A surface made of strands and loops poses a mixed chemical problem: its backbone groups need hydrogen-bond partners, its nonpolar side chains favor burial, and its charges are costly to pull out of water. The target here is the UPF0235 protein DCC70_05020 from Pseudomonadota, and its partner is a 94-residue minibinder. Every complex described is a computed model, and every outcome a prediction drawn from such models.

Target sequence: MRVAAQPGAARAEVVGEHDGCLKLRVTSPATGGRANDAIVRLLAERLGVPVRSVRLVAGQSARRKLVEVAAPFEAGALEALLYQGARP

Starting binder: MSRLERALERALRELLPDYTLVRREVLPDADGRPAGYYWEFQGPDGRPFHVALDVPEFRRLGLRRFRRAVERALRAYRGRAAPLRHRILVDVQQ

Structure prediction before any mutation:
């Protein structure tokens, strides 16, 4: 399963699936790794895994990024993450 | 396939002679240029081995450092049971 992030929110949020990617909006300024750190923390929080188990493995300077989660999480957690952007 | 992607894949096949490439992805930047690569291999025991490359980082470190990093990861992978890992492709705009 792939996840895409959408830009433009006041805070990072999940807005749904597009093209097989999880869409995330980020609020961080375009500074080095701050947006990347926000993505890692958001996924760790939402999947309920340690932050250290989540890392950006490619695309550090790209719009599309590959993230690895090296910890177990509940089977429905990723599906729940995909639908959270549609909830108020 | 770009010349860089071809050269990197050749290096990976030299490092992973008993592995089968089963998936590759290009991670484009905003201009459509490759900013990252991802390869998934299947080993002879059926376990996956994944290689990811950030292009700007590669340009700073070079092929020799990339090969050594893959060799280190491969040694660790062969010596231990691989934990469950999920790959998530994220599309981010700022």
């Amino acid at each position: 399963m792939r996840v895409a992030a959408q830009p433009g929110a006041a805070r990072a949020e999940v807005v749904g699936e597009h093209d097989g990617c999880l869409k995330l909006r980020v609020t961080s300024p375009a500074t080095g790794g701050r947006a990347n750190d926000a993505i890692v923390r958001l996924l760790a929080e939402r999947l309920g895994v340690p932050v250290r188990s989540v890392r950006l493995v490619a695309g550090q300077s790209a719009r599309r990024k590959l993230v690895e989660v090296a910890a177990p999480f509940e089977a429905g957690a990723l599906e729940a993450l995909l639908y959270q952007g549609a909830r108020p | 396939m770009s010349r860089l992607e071809r050269a990197l894949e050749r290096a990976l096949r030299e490092l992973l002679p008993d592995y089968t490439l089963v998936r590759r992805e290009v991670l484009p930047d905003a201009d459509g240029r490759p900013a990252g690569y991802y390869w998934e291999f299947q080993g002879p025991d059926g376990r996956p081995f994944h290689v990811a490359l950030d292009v700007p980082e590669f340009r700073r470190l070079g092929l020799r450092r990339f090969r050594r990093a893959v060799e280190r990861a491969l040694r660790a992978y062969r010596g231990r049971a691989a934990p469950l890992r999920h790959r998530i492709l994220v599309d981010v705009q700022q």

Each design alters the parent sequence, the best binder so far. The starting binder has no reliable placement on the target, so its residues have no contacts to assign. The first design makes P56→H in helix 2 and V90→Q in strand 4. As long as both are included, the binder is predicted to underperform the parent sequence. Its placement stays uncertain, leaving the loss unexplained.

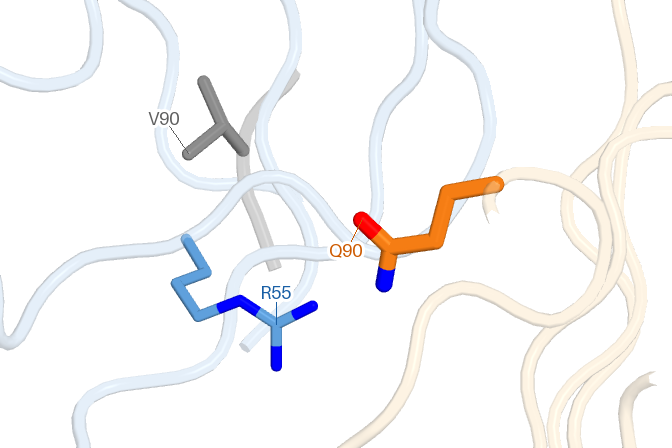
V90→Q near target R55, with the old binder laid onto the new pose (old side chain gray, new one orange, target blue). Here and below, any dashes link polar atoms that lie close in one sampled model; the text follows the consensus of the predictions, so the two can differ.

The next design combines D29→M in a loop, D54→H in strand 3 and R87→N in strand 4. Following these changes, the binder is expected to hold about as tightly as before. Removing these charges yields no definite binding mode, and the parent sequence stays.

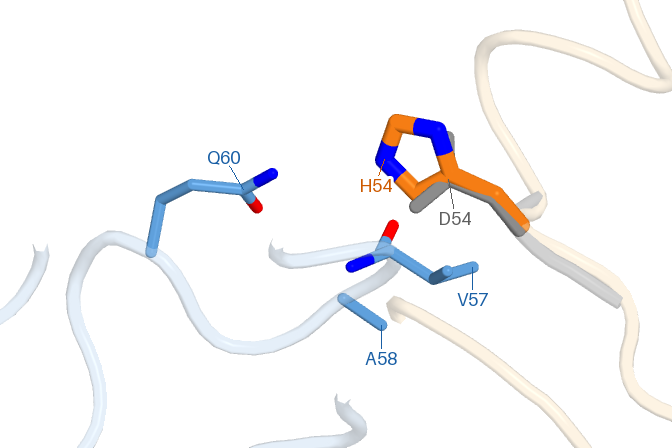
D54→H near target V57, A58 and Q60, with the old binder laid onto the new pose.

L53→M in strand 3 comes with Q93→H in strand 4. The predicted binding verdict is steady. There is still no dependable interface to interpret, and neither change is kept.

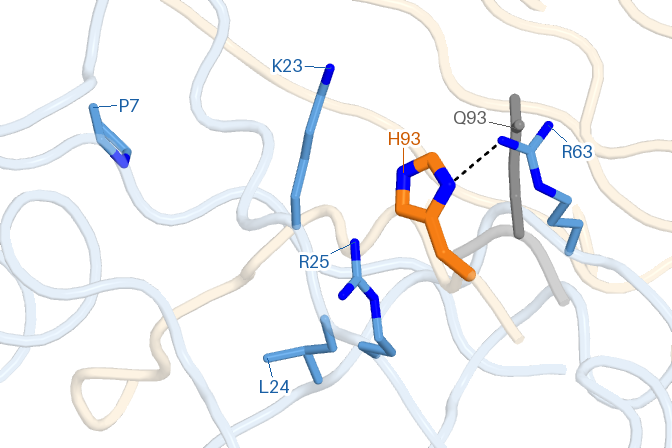
Q93→H with target K23, L24, R25 and R63.

A35→Q lengthens a strand 2 side chain, while L84→V shortens one in a loop. With both included, the binder is predicted to outbind the parent sequence, which it replaces. A defined complex emerges: binder Q35 rests on target A62, V84 grazes target V69, A70 and A71, and strand 4 pairs with the target's backbone. Either change could be responsible.

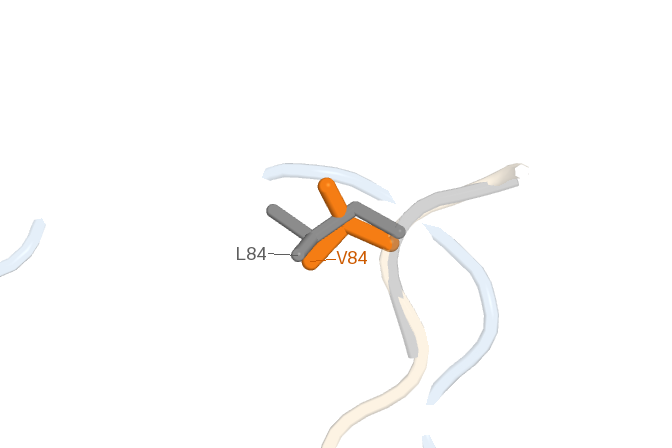
L84→V, with no target residue close enough to draw.

V84→L restores leucine at that lightly touching position, and Q93→E alters a residue that lies against target Q6 and shares backbone hydrogen bonds with target L24 and V26. Following these changes, modelled binding is less tight, and the placement becomes uncertain again. The leucine may fit poorly, or the new charge may be costly to bury.

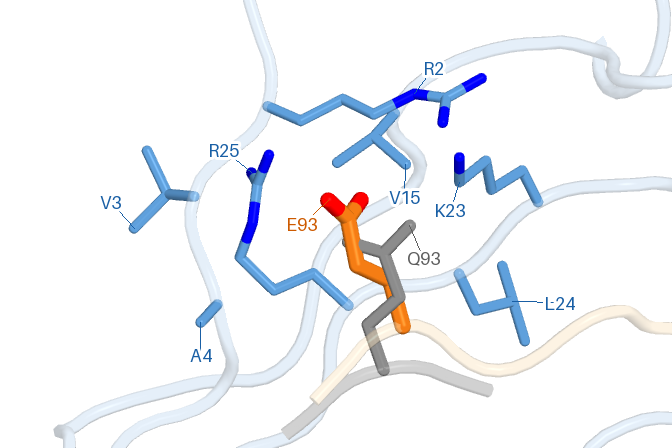
Q93→E with target R2, K23, L24 and R25.

D54→Y, L89→W and V92→I all add bulk to strands. Binder D54 hydrogen-bonds to the backbone of target G59, L89 contacts target R2 and L66, and V92 sits against target A5, A30 and K65. The computed verdict is worsened binding. No clear arrangement survives, perhaps because larger side chains crowd the paired strands.

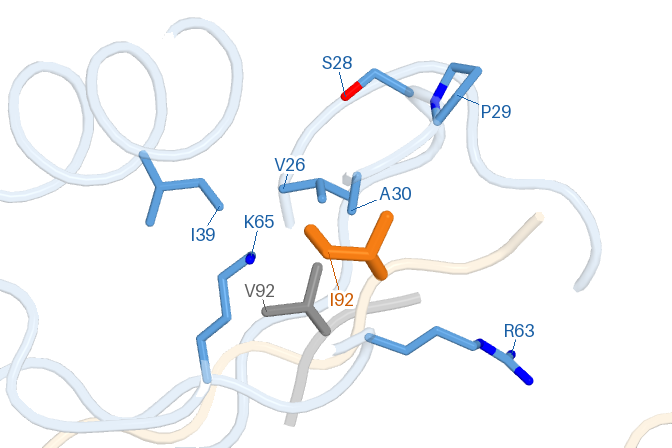
V92→I among target V26, A30, I39 and K65.

L27→K in strand 1 and I88→D in strand 4 introduce charges. Binder L27 leans on target A58 and R64, while I88 touches target L22 and pairs with the backbone of target V67. As long as these changes are present, the binder is predicted to fall far below the parent sequence. It loses its defined position, plausibly because charges suit these packing sites badly and aspartate is a poor strand former.

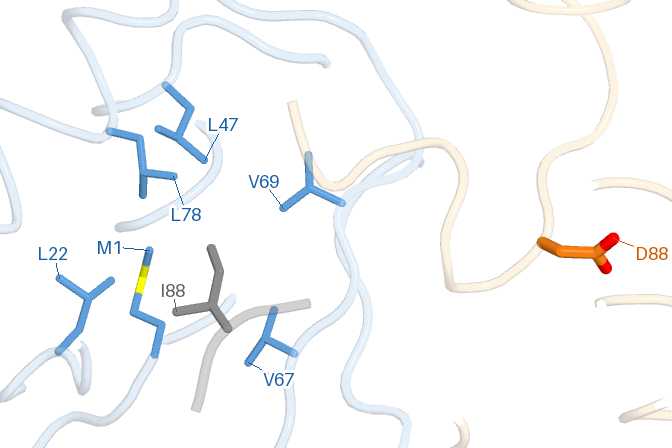
I88→D laid onto the earlier design's pose, near target L22, V67 and L78.

V84→W enlarges the loop residue beside target A70, and Q94→I replaces the terminal residue, which brushes target S28, P29 and their neighbors. Following this pair, the binder is expected to bind less tightly. The model settles on no clear complex, suggesting that these marginal sites offer no ready pocket for nonpolar bulk.

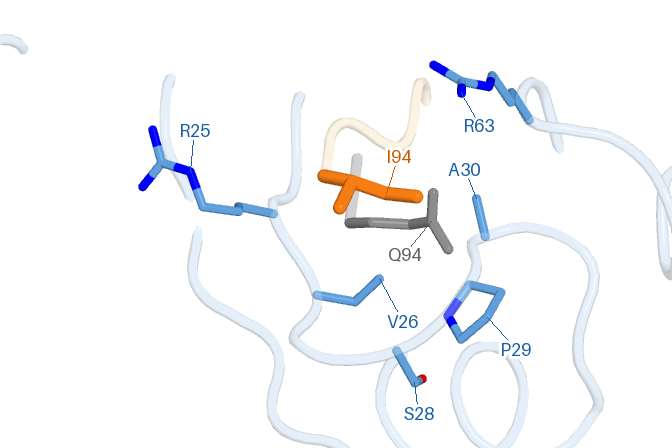
Q94→I near target V26, S28, P29 and A30.

Another design joins D29→E, A52→E in strand 3, R87→W and Q93→N. Binder D29 skims target S61, A52 skims target V57 and L66, R87 forms a salt bridge with target E68, and Q93 pairs with target L24 and V26. The predicted verdict is weaker binding, without a reliable placement. Losing the polar partner of target E68 is one possible cause.

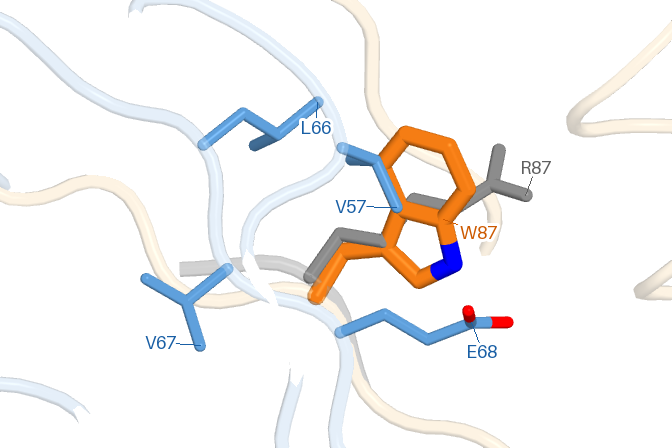
R87→W beside target V57, L66 and E68.

A30→D changes a loop residue with no lasting target contact, and R87→H replaces the arginine bridging to target E68. With both included, the binder is predicted to outperform the parent sequence, and both carry forward. Binder D30 gains a salt bridge with target R63, while H87 still lies on target L66 and now hydrogen-bonds to target E68. The likely benefit is a new charge pair gained without abandoning an existing polar partner.

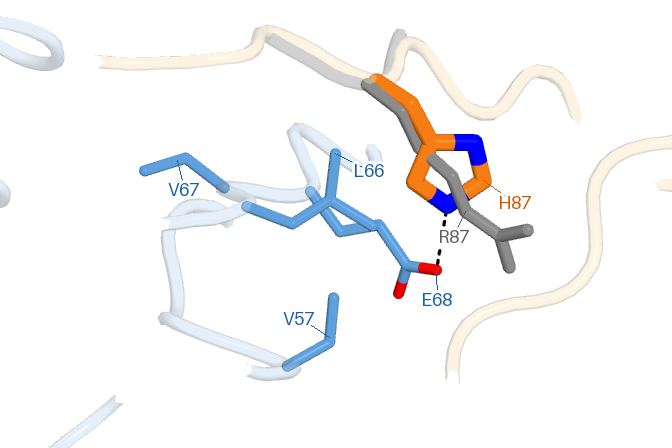
R87→H beside target V57, L66 and E68.

E25→R reverses a strand 1 charge that pairs with target R64, and L53→T replaces a residue in faint contact with target A58. Following these changes, predicted binding is far weaker. The complex is no longer well defined, probably because an attraction to target R64 has become a repulsion.

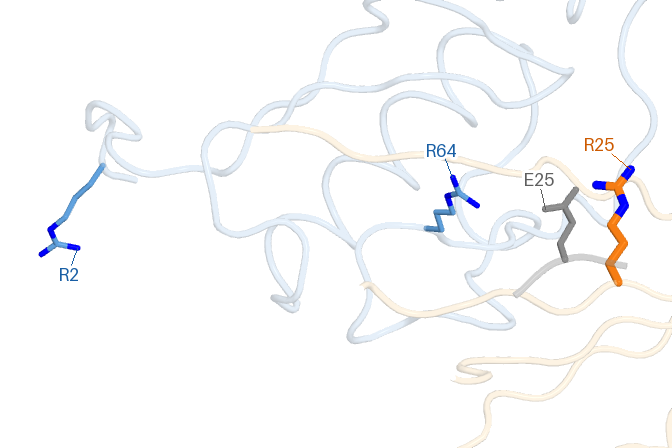
E25→R with target R2 and R64.

Y38→F in strand 2 accompanies D54→L, the loop change R85→L, and L89→A. Binder Y38 and L89 both touch target L66, D54 bonds to the backbone of target G59, and R85 forms a salt bridge with target E68. The modelled verdict is a large loss, with no trustworthy placement. Stripping polar links and nonpolar packing together may be more than the interface can absorb.

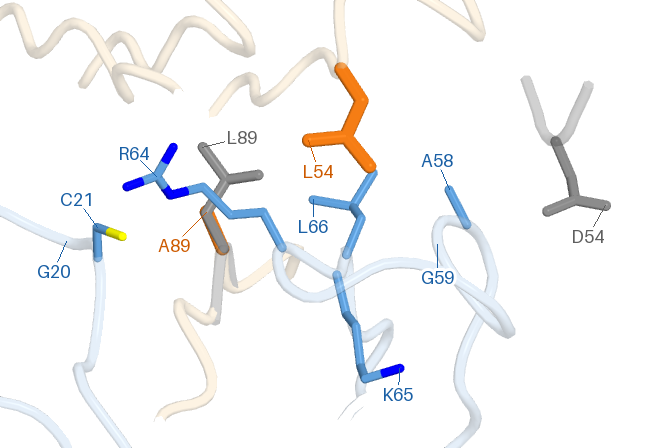
L89→A and D54→L with target C21, A58, G59 and L66.

L27→Q and L53→R, both at positions touching target A58, are combined with H86→V and D91→F in strand 4. Binder H86 lies against target F73, and D91 pairs its charge with target R64. As long as this set is included, the binder is expected to trail the parent sequence by a wide margin. Its position becomes unresolved, and the lost salt bridge and leucine packing are both plausible causes.

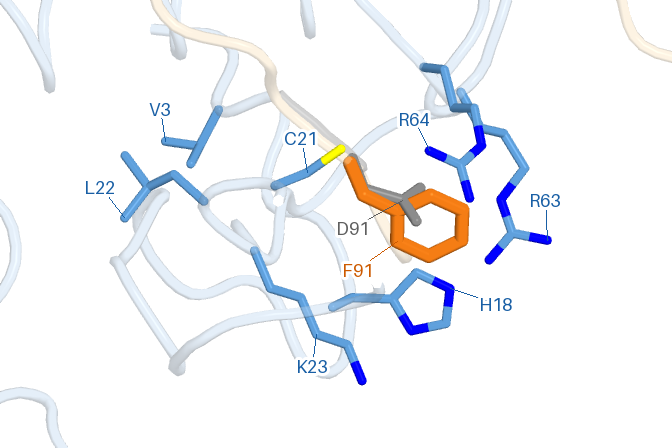
D91→F near target L22, K23, R63 and R64.

L53→R returns, this time with Q94→N. In the parent sequence, L53 just reaches target A58 and Q94 rests on target P29 and A30. Following these changes, the binder is predicted to bind more tightly, and it becomes the parent sequence. Binder R53 makes no persistent contact, and N94 stays on target P29. The gain may be indirect, since binder R23 and D54 acquire hydrogen bonds to the backbones of target D19 and Q60, respectively. R53 alone therefore seems unlikely to explain the preceding loss.

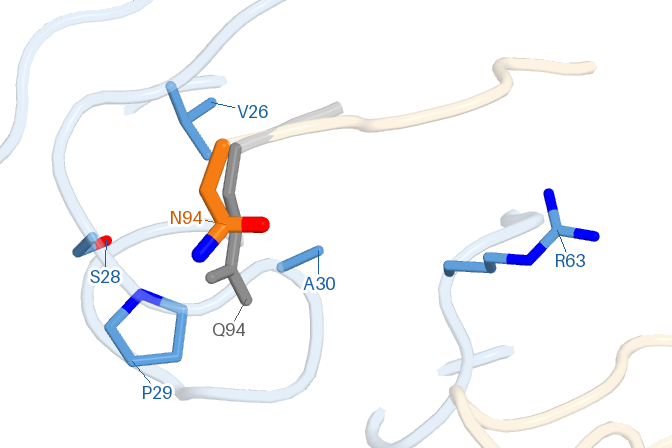
Q94→N near target V26, S28, P29 and A30.

P28→E in strand 1 joins G36→A and E40→V in strand 2, and L61→I in helix 2. Of the old residues, only P28 engages the target, through a backbone hydrogen bond with its R63. The predicted verdict is improved binding, and all four changes are kept. Binder E28 retains the backbone bond and A36 now touches target A58, while V40 and I61 stay clear. Replacing proline and glycine may steady the strands, though no change is isolated.

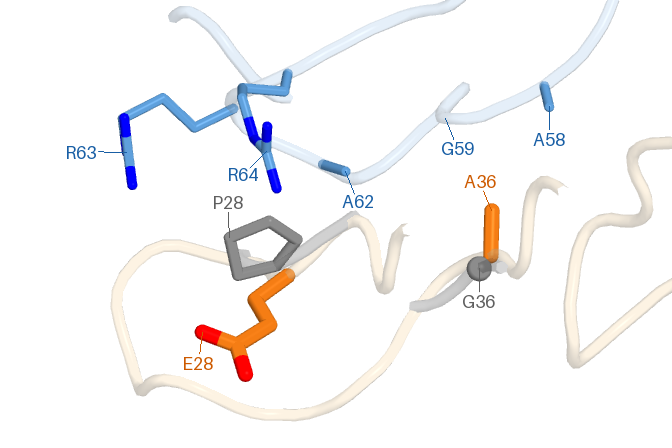
P28→E and G36→A with target A58, R63 and R64.

L27→Q puts an amide where leucine contacts target A58, R64 and K65, and Q35→A trims the side chain lying on target S61 and A62. With both included, the binder is predicted to underperform the parent sequence severely. No convincing complex remains. Every design with a polar replacement for binder L27 has fared much worse, which suggests a need for nonpolar packing there, although other changes always came along.

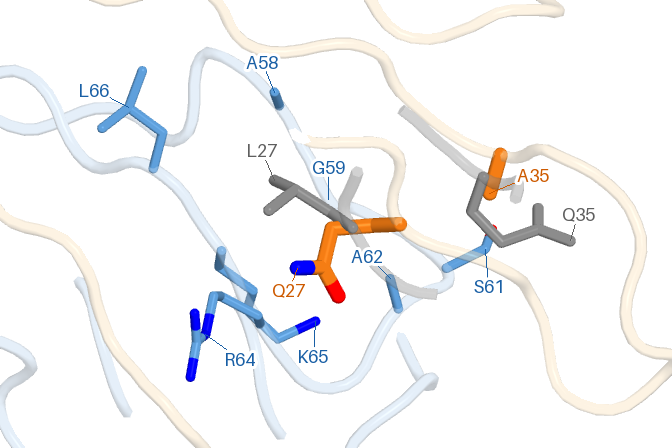
L27→Q and Q35→A with target A58, S61, A62 and R64.

E28→P restores proline where the backbone bonds to target R63, and L89→A shortens a side chain touching target C21 and L66. Following these changes, computed binding is looser. Binder P28 touches target R64 but lacks the backbone bond, A89 no longer reaches target L66, and the salt bridge from binder E25 to target R64 disappears. Thinner packing and a shifted strand 1 may both contribute.

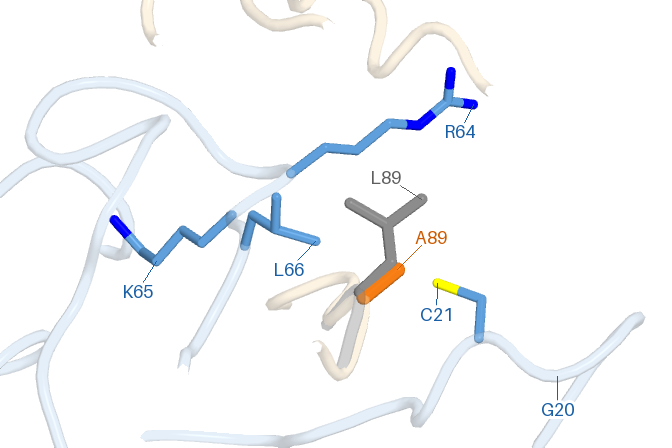
L89→A with target C21, K65 and L66.

V55→I in helix 2 and A76→E in helix 3 alter residues without regular target contacts, while Q93→H replaces one that lies on target R25 and pairs with target L24 and V26. The predicted verdict is improved binding, and the changes are adopted. Binder H93 keeps the backbone pairing and adds a hydrogen bond to target R63, and binder D91 regains its salt bridge with target R64. I55 and E76 remain off the interface, so histidine is the most direct explanation, though an unproven one. Its earlier appearance brought no gain, perhaps because that binder had no settled placement.

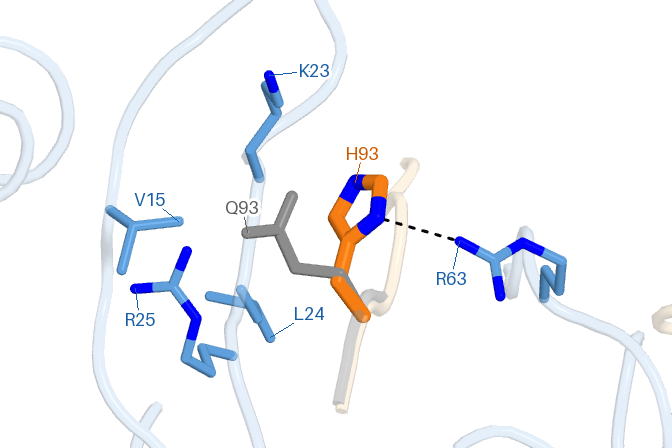
Q93→H with target K23, L24, R25 and R63.

This last design is the best overall, with a confidently modelled interface and far better predicted binding than the start.

Final binder: MSRLERALERALRELLPDYTLVRREVLEDDDGRPQAYYWVFQGPDGRPFHVARDIPEFRRIGLRRFRRAVERALREYRGRAAPVRHHILVDVHN

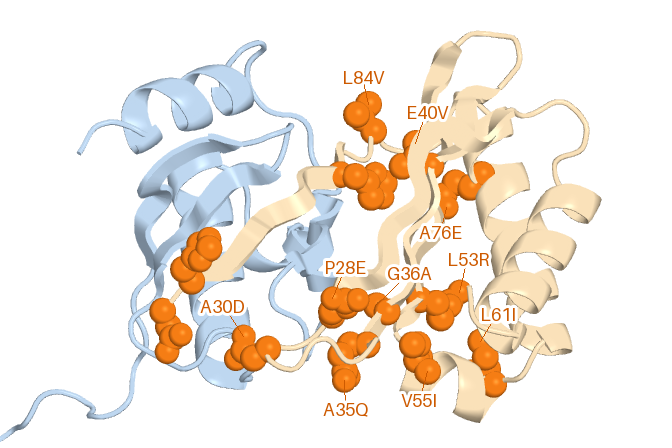
The final complex, with the target pale blue, the binder pale orange and side chains that differ from the start as orange spheres.

Against this target, the predictions favor a binder built around backbone pairing. Binder strand 4, from H86 to H93, hydrogen-bonds to target L22, L24 and V26 on one side and target R63, K65, V67 and V69 on the other. Medium-sized aliphatic side chains at binder positions 88, 89, 90 and 92 supply the packing, helped by leucine at 27, glutamine at 35 and tyrosine at 38.

Around that core, the models favor acidic binder residues at 25, 30 and 91 facing target R63 and R64, with histidine at 93 also bonding to target R63. Binder R85 and H87 complement target E68, and binder D54 reaches the backbone of target G59 and Q60. Because changes always came in groups, the cautions are inferences: avoid polar residues at binder positions 27 and 88, positive charge at 25, alanine or tryptophan at 89, proline at 28, and large nonpolar groups in place of the polar contacts.